# Reshaping a minibinder interface, one side chain at a time

The target was a STAS/SEC14 domain-containing protein from Gammaproteobacteria: MTDSAGTTTDYKISIDSNAHYIFVDVLRPMTSELGRRCAEDAVRLGERNGIKCFLVDLRGSPNIQSTLPNYQFAYHDMKELGFPKDSRSALLIDPDDRSHDFMETVFNNAGYNIRIFTDPERALAWLSS

The starting design was a 93-residue minibinder: MLERLIEFLERLASEDFGGDDEELVPVEFQVGGFKPTYSKATQKVINRRLKKEYFPRLYKRLLSADPDEQPKIDAEMEFGFYFQREARRVIEE

The site lay mainly on two helical stretches of the target, one running from Thr67 to His76 and the other from Asp101 to Asn109. The binder faced them with its second and third helices.

All structures and binding changes described here were computed, and none was measured in the lab. Each variant carried one swap in the binder and was compared with the baseline, the best design up to that point.

## 1. Phe81→Asp

Phe81→Asp was predicted to be severely damaging. From the binder's third helix, the phenylalanine had rested against target Tyr71, Phe102, Thr105 and Val106, bridging both helical stretches. With aspartate, no reliable binding arrangement emerged. A small, charged group probably could neither cover this largely nonpolar patch nor repay the cost of shedding its water.

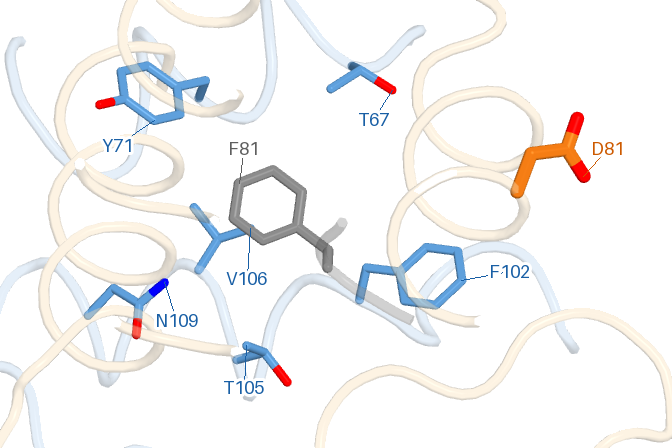
Phe81→Asp laid onto the earlier design's pose, with the old side chain in gray, the new one in orange, and target Thr67, Tyr71, Phe102, Thr105, Val106 and Asn109 in blue. In every panel, a dashed line is a polar contact in that particular model; the description keeps to bonds found in a majority of the models.

## 2. Pro56→Ala

Pro56→Ala greatly underperformed in silico. The proline, in the second helix, had only grazed target Tyr71, yet the alanine variant could not be placed on the target with confidence. So slight a contact did not explain the loss. Proline restricts the backbone and often bends a helix, so it may have helped position its neighbors.

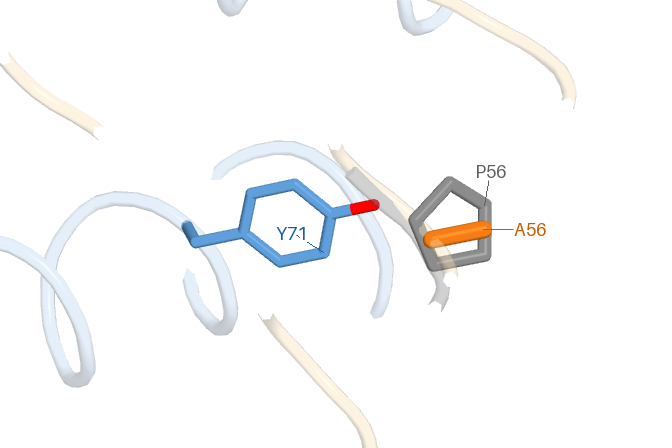
Pro56→Ala beside target Tyr71.

## 3. Met77→Leu

With Met77→Leu, the binder was predicted to bind far more weakly. Methionine in the third helix had packed against target Thr67 and Tyr71, whereas leucine left the docking uncertain. Both are hydrophobic, but methionine's slender, flexible chain may have fitted a space that branched leucine could not.

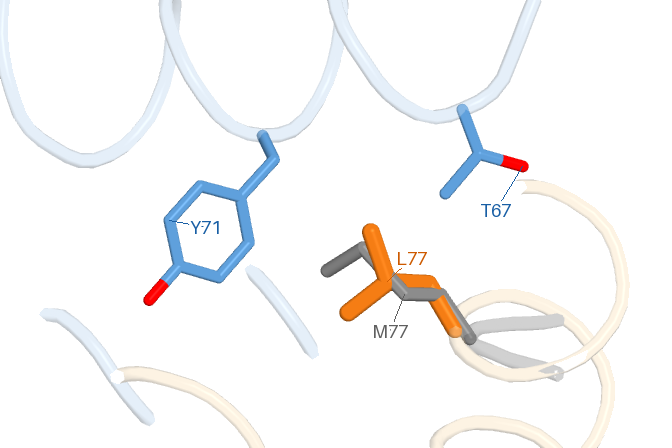
Met77→Leu with target Thr67 and Tyr71.

## 4. Phe55→Ile

Phe55→Ile outperformed the baseline in silico by a wide margin. The phenylalanine, in the second helix, had merely brushed target Tyr71 and Asn109. Isoleucine packed properly against Tyr71, and binder Glu78 gained a contact with target Phe102. The more compact side chain seemed to let the two surfaces settle together. This variant became the baseline.

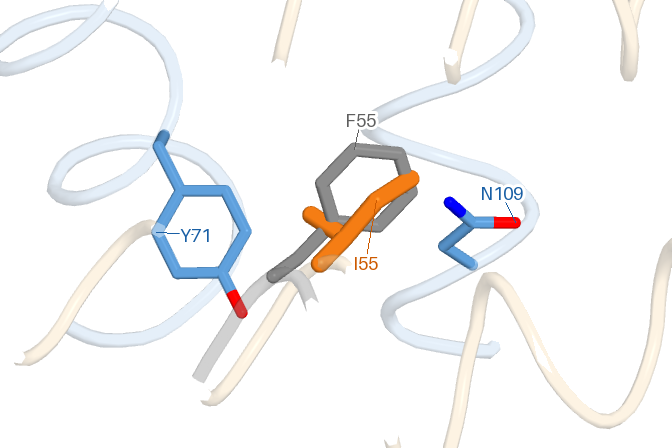
Phe55→Ile with target Tyr71 and Asn109.

## 5. Asp74→Glu

Asp74→Glu was predicted to stabilize the complex. Aspartate in the third helix had simply packed against target Thr67. Glutamate kept that contact and added hydrogen bonds to target Ser66 and the backbone of Leu68. Farther along, binder Arg88 gained a salt bridge with target Glu104.

These hydrogen bonds formed where a target helix begins, a place where exposed backbone NH groups tend to welcome a carboxylate. The extra methylene probably supplied the necessary reach. The new baseline carried both Ile55 and Glu74.

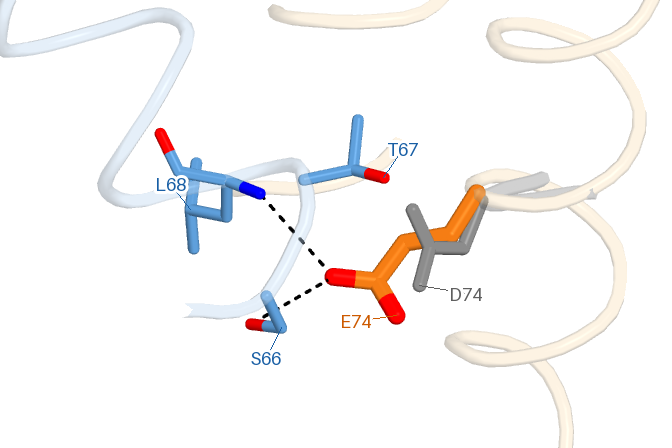
Asp74→Glu with target Ser66, Thr67 and Leu68.

## 6. Gln84→His

Much worse binding was predicted for Gln84→His. Glutamine in the third helix had lain against target Thr105 and hydrogen-bonded to Asn109. The histidine variant yielded no dependable model of the complex. Histidine can form hydrogen bonds too, but its rigid ring may have been unable to match the reach and geometry of the amide.

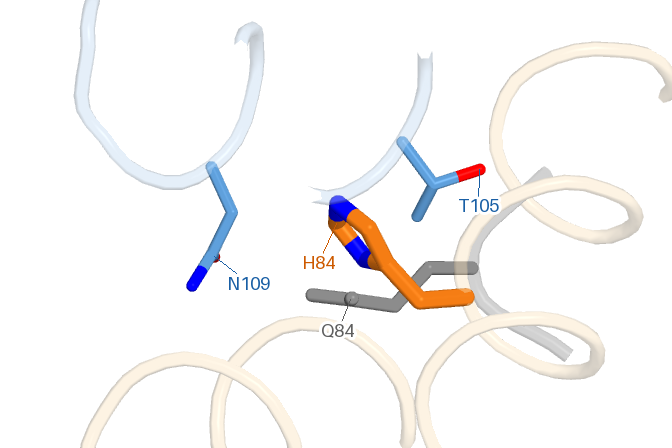
Gln84→His with target Thr105 and Asn109.

## 7. Phe81→Leu

Phe81→Leu underperformed in silico. Leucine retained the contacts with target Phe102, Thr105 and Val106 but lost Tyr71, and binder Glu74 lost both of its hydrogen bonds. Hydrophobicity alone thus appeared insufficient: the larger ring was probably needed to span the two target helices.

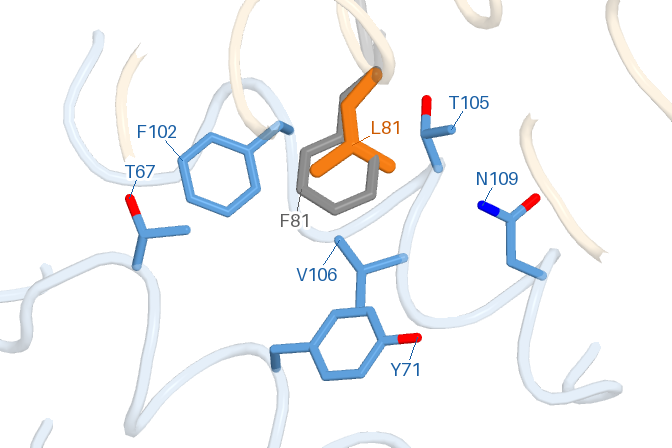
Phe81→Leu with target Thr67, Tyr71, Phe102, Thr105, Val106 and Asn109.

## 8. Phe79→Tyr

Phe79→Tyr was predicted to be tolerated, with essentially no change. Neither side chain at this third-helix position made a lasting contact with the target, so the added hydroxyl had no evident partner there. The salt bridge between binder Arg88 and target Glu104 disappeared, suggesting that it contributed little. The baseline kept phenylalanine.

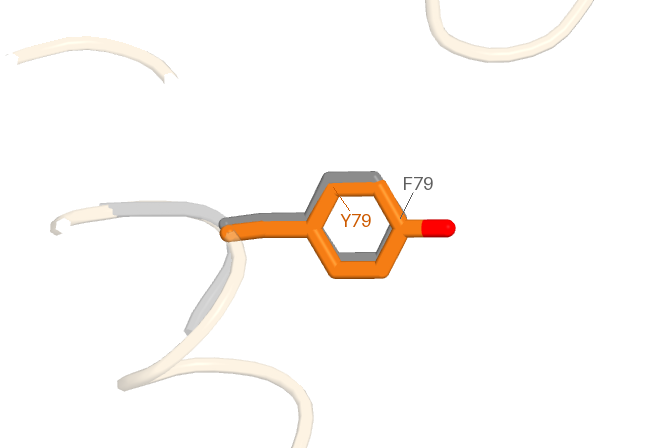
Phe79→Tyr, with no target residue near enough to be drawn.

## 9. Tyr82→Ile

Tyr82→Ile was predicted to destabilize the complex strongly. Both side chains packed against target Phe102 from the third helix, so the local contact did not account for the result. Elsewhere, hydrogen bonds were lost between binder Tyr59 and target His76, and between binder Glu74 and the target's Leu68 backbone. Replacing a broad ring with a smaller, β-branched group may have shifted how the binder sat.

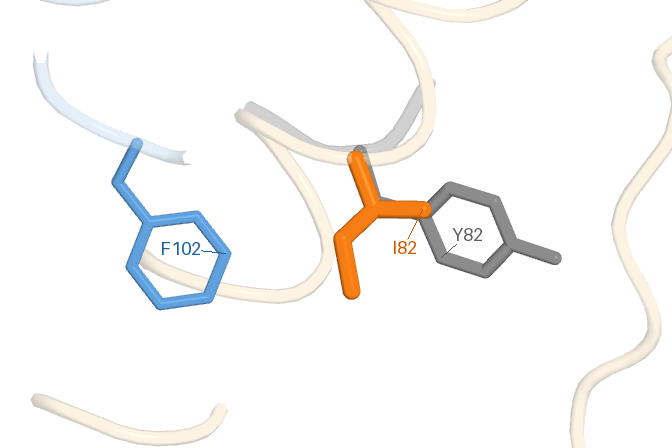
Tyr82→Ile beside target Phe102.

## 10. Leu63→Ile

Leu63→Ile left predicted binding about the same. In the second helix, both isomers only skimmed target Leu68 and Gln72. Such a peripheral position apparently had room for either branching pattern, and leucine stayed in the baseline.

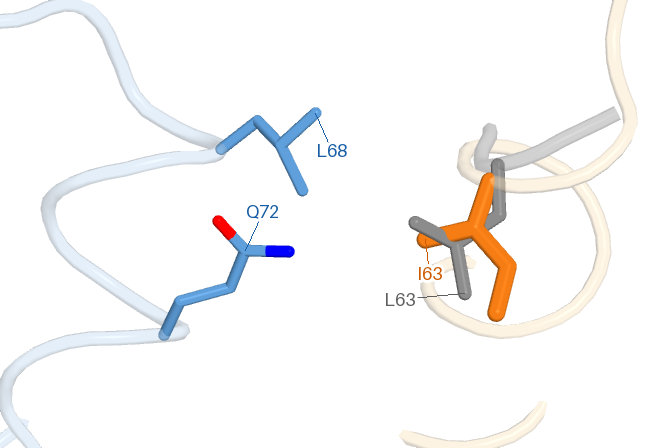
Leu63→Ile with target Leu68 and Gln72.

## 11. Arg88→Lys

Arg88→Lys was neutral in silico. Arginine in the third helix had formed a salt bridge with target Glu104 while lying close to the like charge of target Arg115. Lysine gave up both and hydrogen-bonded to target Asn108 instead. The gains and losses may have canceled, or all may have been minor. The swap was not carried forward.

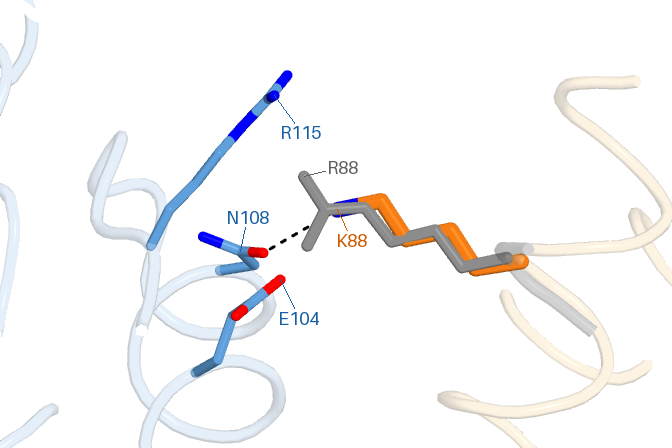
Arg88→Lys with target Glu104, Asn108 and Arg115.

## 12. Gln84→Glu

Gln84→Glu was predicted to be highly damaging. Glutamine's packing on target Thr105 and hydrogen bond to Asn109 gave way to a complex that could not be modeled convincingly. Glutamate has nearly the same shape, but is charged and lacks the amide's hydrogen-bond donor. Together with the histidine result, this suggested that the position needed both glutamine's shape and its neutral amide.

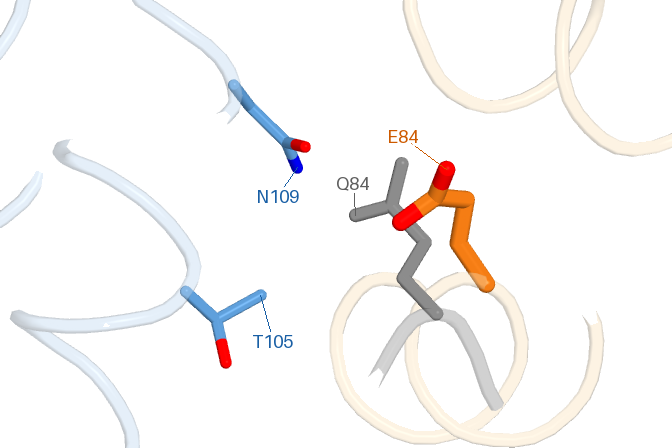
Gln84→Glu with target Thr105 and Asn109.

## 13. Glu74→Lys

The Glu74→Lys variant was predicted to bind much more weakly. Glutamate had engaged target Ser66, Thr67 and the Leu68 backbone, but with lysine the binder found no well-defined placement. Lysine cannot accept those hydrogen bonds, and a positive charge is generally a poor match for the start of a helix. Length seemed useful here only when it delivered a suitable acceptor.

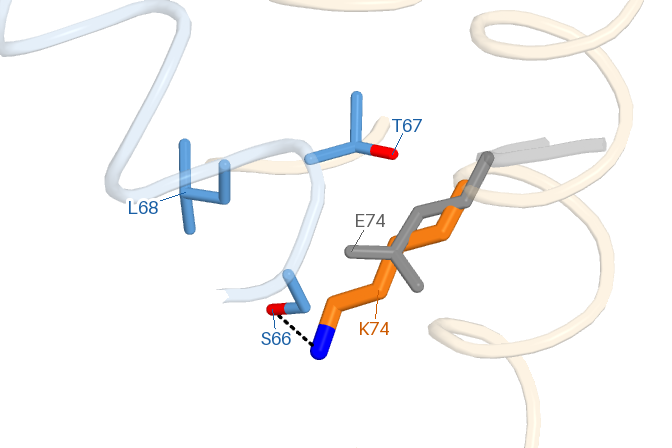
Glu74→Lys with target Ser66, Thr67 and Leu68.

## 14. Phe81→Glu

Phe81→Glu heavily underperformed in silico. Glutamate still touched target Phe102, Thr105 and Val106 and even hydrogen-bonded to Asn109, but it lost Tyr71. Binder Gln84 lost its hold on target Thr105 and Asn109, and binder Glu74 lost its backbone hydrogen bond. As with aspartate, a charge on this nonpolar patch was probably costly, and the new hydrogen bond did not compensate.

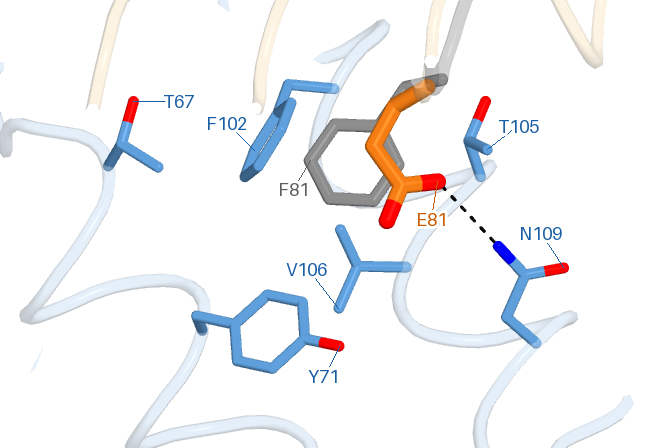
Phe81→Glu with target Thr67, Tyr71, Phe102, Thr105, Val106 and Asn109.

## 15. Tyr59→Ser

A large destabilization of the complex was predicted for Tyr59→Ser. From the second helix, tyrosine had covered target Leu68, Tyr71 and Gln72 and hydrogen-bonded to His76. Serine reached only Tyr71, and binder Glu74 lost both hydrogen bonds. A repulsive pairing of binder Arg85 with target Arg98 also vanished, without rescuing the design. Serine kept a hydroxyl, but presumably lacked the ring's surface and reach.

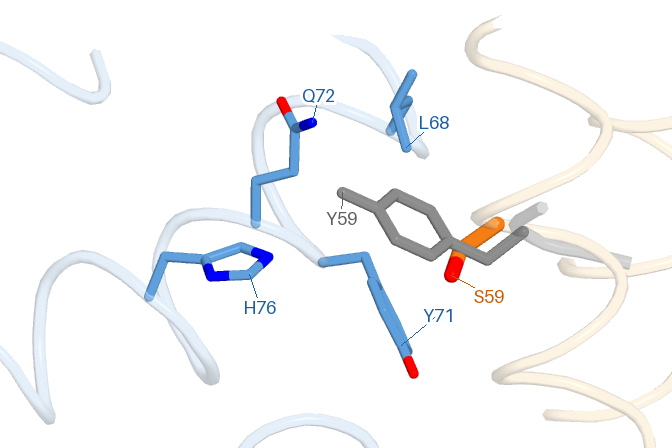
Tyr59→Ser with target Leu68, Tyr71, Gln72 and His76.

## 16. Ile55→Tyr

Ile55→Tyr was predicted to bind worse. Tyrosine packed against target Tyr71 as isoleucine had, but binder Phe81 lost its own contact with that residue. Binder Arg88 also lost its salt bridge, while binder Arg85 no longer lay near target Arg98. Since phenylalanine had also fared worse than isoleucine, an aromatic ring at position 55 probably crowded the packing around target Tyr71.

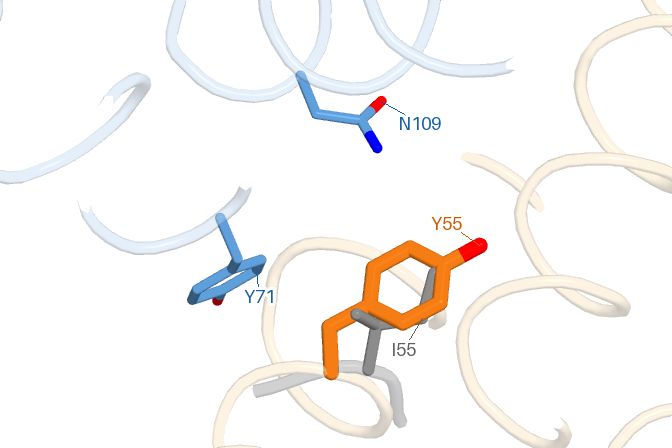
Ile55→Tyr with target Tyr71 and Asn109.

## 17. Tyr59→Glu

Tyr59→Glu was predicted to bind far worse. Glutamate preserved the contact with target Tyr71 and the hydrogen bond to His76, but no longer packed against Leu68 or Gln72. The backbone hydrogen bond of binder Glu74 and the salt bridge of binder Arg88 were also lost. Serine and glutamate both gave up the same packing, which suggested that the ring's broad coverage mattered and the hydrogen bond alone was not enough.

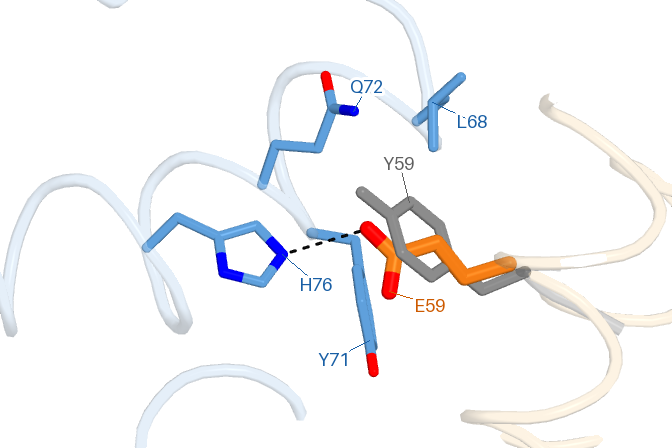
Tyr59→Glu with target Leu68, Tyr71, Gln72 and His76.

## The resulting design

The best design combined Phe55→Ile + Asp74→Glu. It was predicted to bind much more tightly than the starting design, and its interface was modeled with confidence.

Its sequence was: MLERLIEFLERLASEDFGGDDEELVPVEFQVGGFKPTYSKATQKVINRRLKKEYIPRLYKRLLSADPDEQPKIEAEMEFGFYFQREARRVIEE

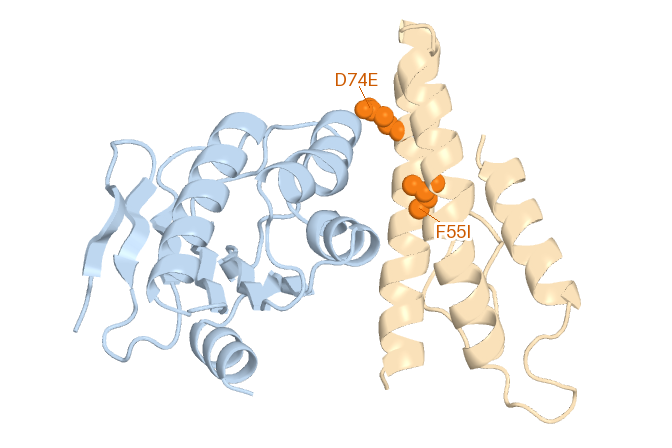
The final complex, with the target in pale blue, the binder in pale orange, and the side chains changed by Phe55→Ile + Asp74→Glu as orange spheres.

## What this target wanted from a binder

The predictions favored close, largely nonpolar packing around target Tyr71 and Phe102. On the binder, that meant an aromatic Phe81 bridging the two target helices, Tyr59 covering target Leu68, Tyr71 and Gln72, and Tyr82 against target Phe102. A compact Ile55 and a flexible Met77 completed the packing on target Tyr71. Binder Pro56 was also favored, possibly for its effect on the backbone.

Two polar binder positions called for specific chemistry: a glutamate at 74, long enough to reach target Ser66 and the Leu68 backbone, and a neutral glutamine at 84, facing target Asn109. Binder positions 63, 79 and 88 tolerated the conservative swaps tried, without gain.

The predictions argued against acidic residues at binder positions 59, 81 and 84, a positive charge at 74, and aromatic bulk at 55. They also disfavored trading the rings at 59, 81 and 82 for smaller side chains, even when some of the original contacts survived.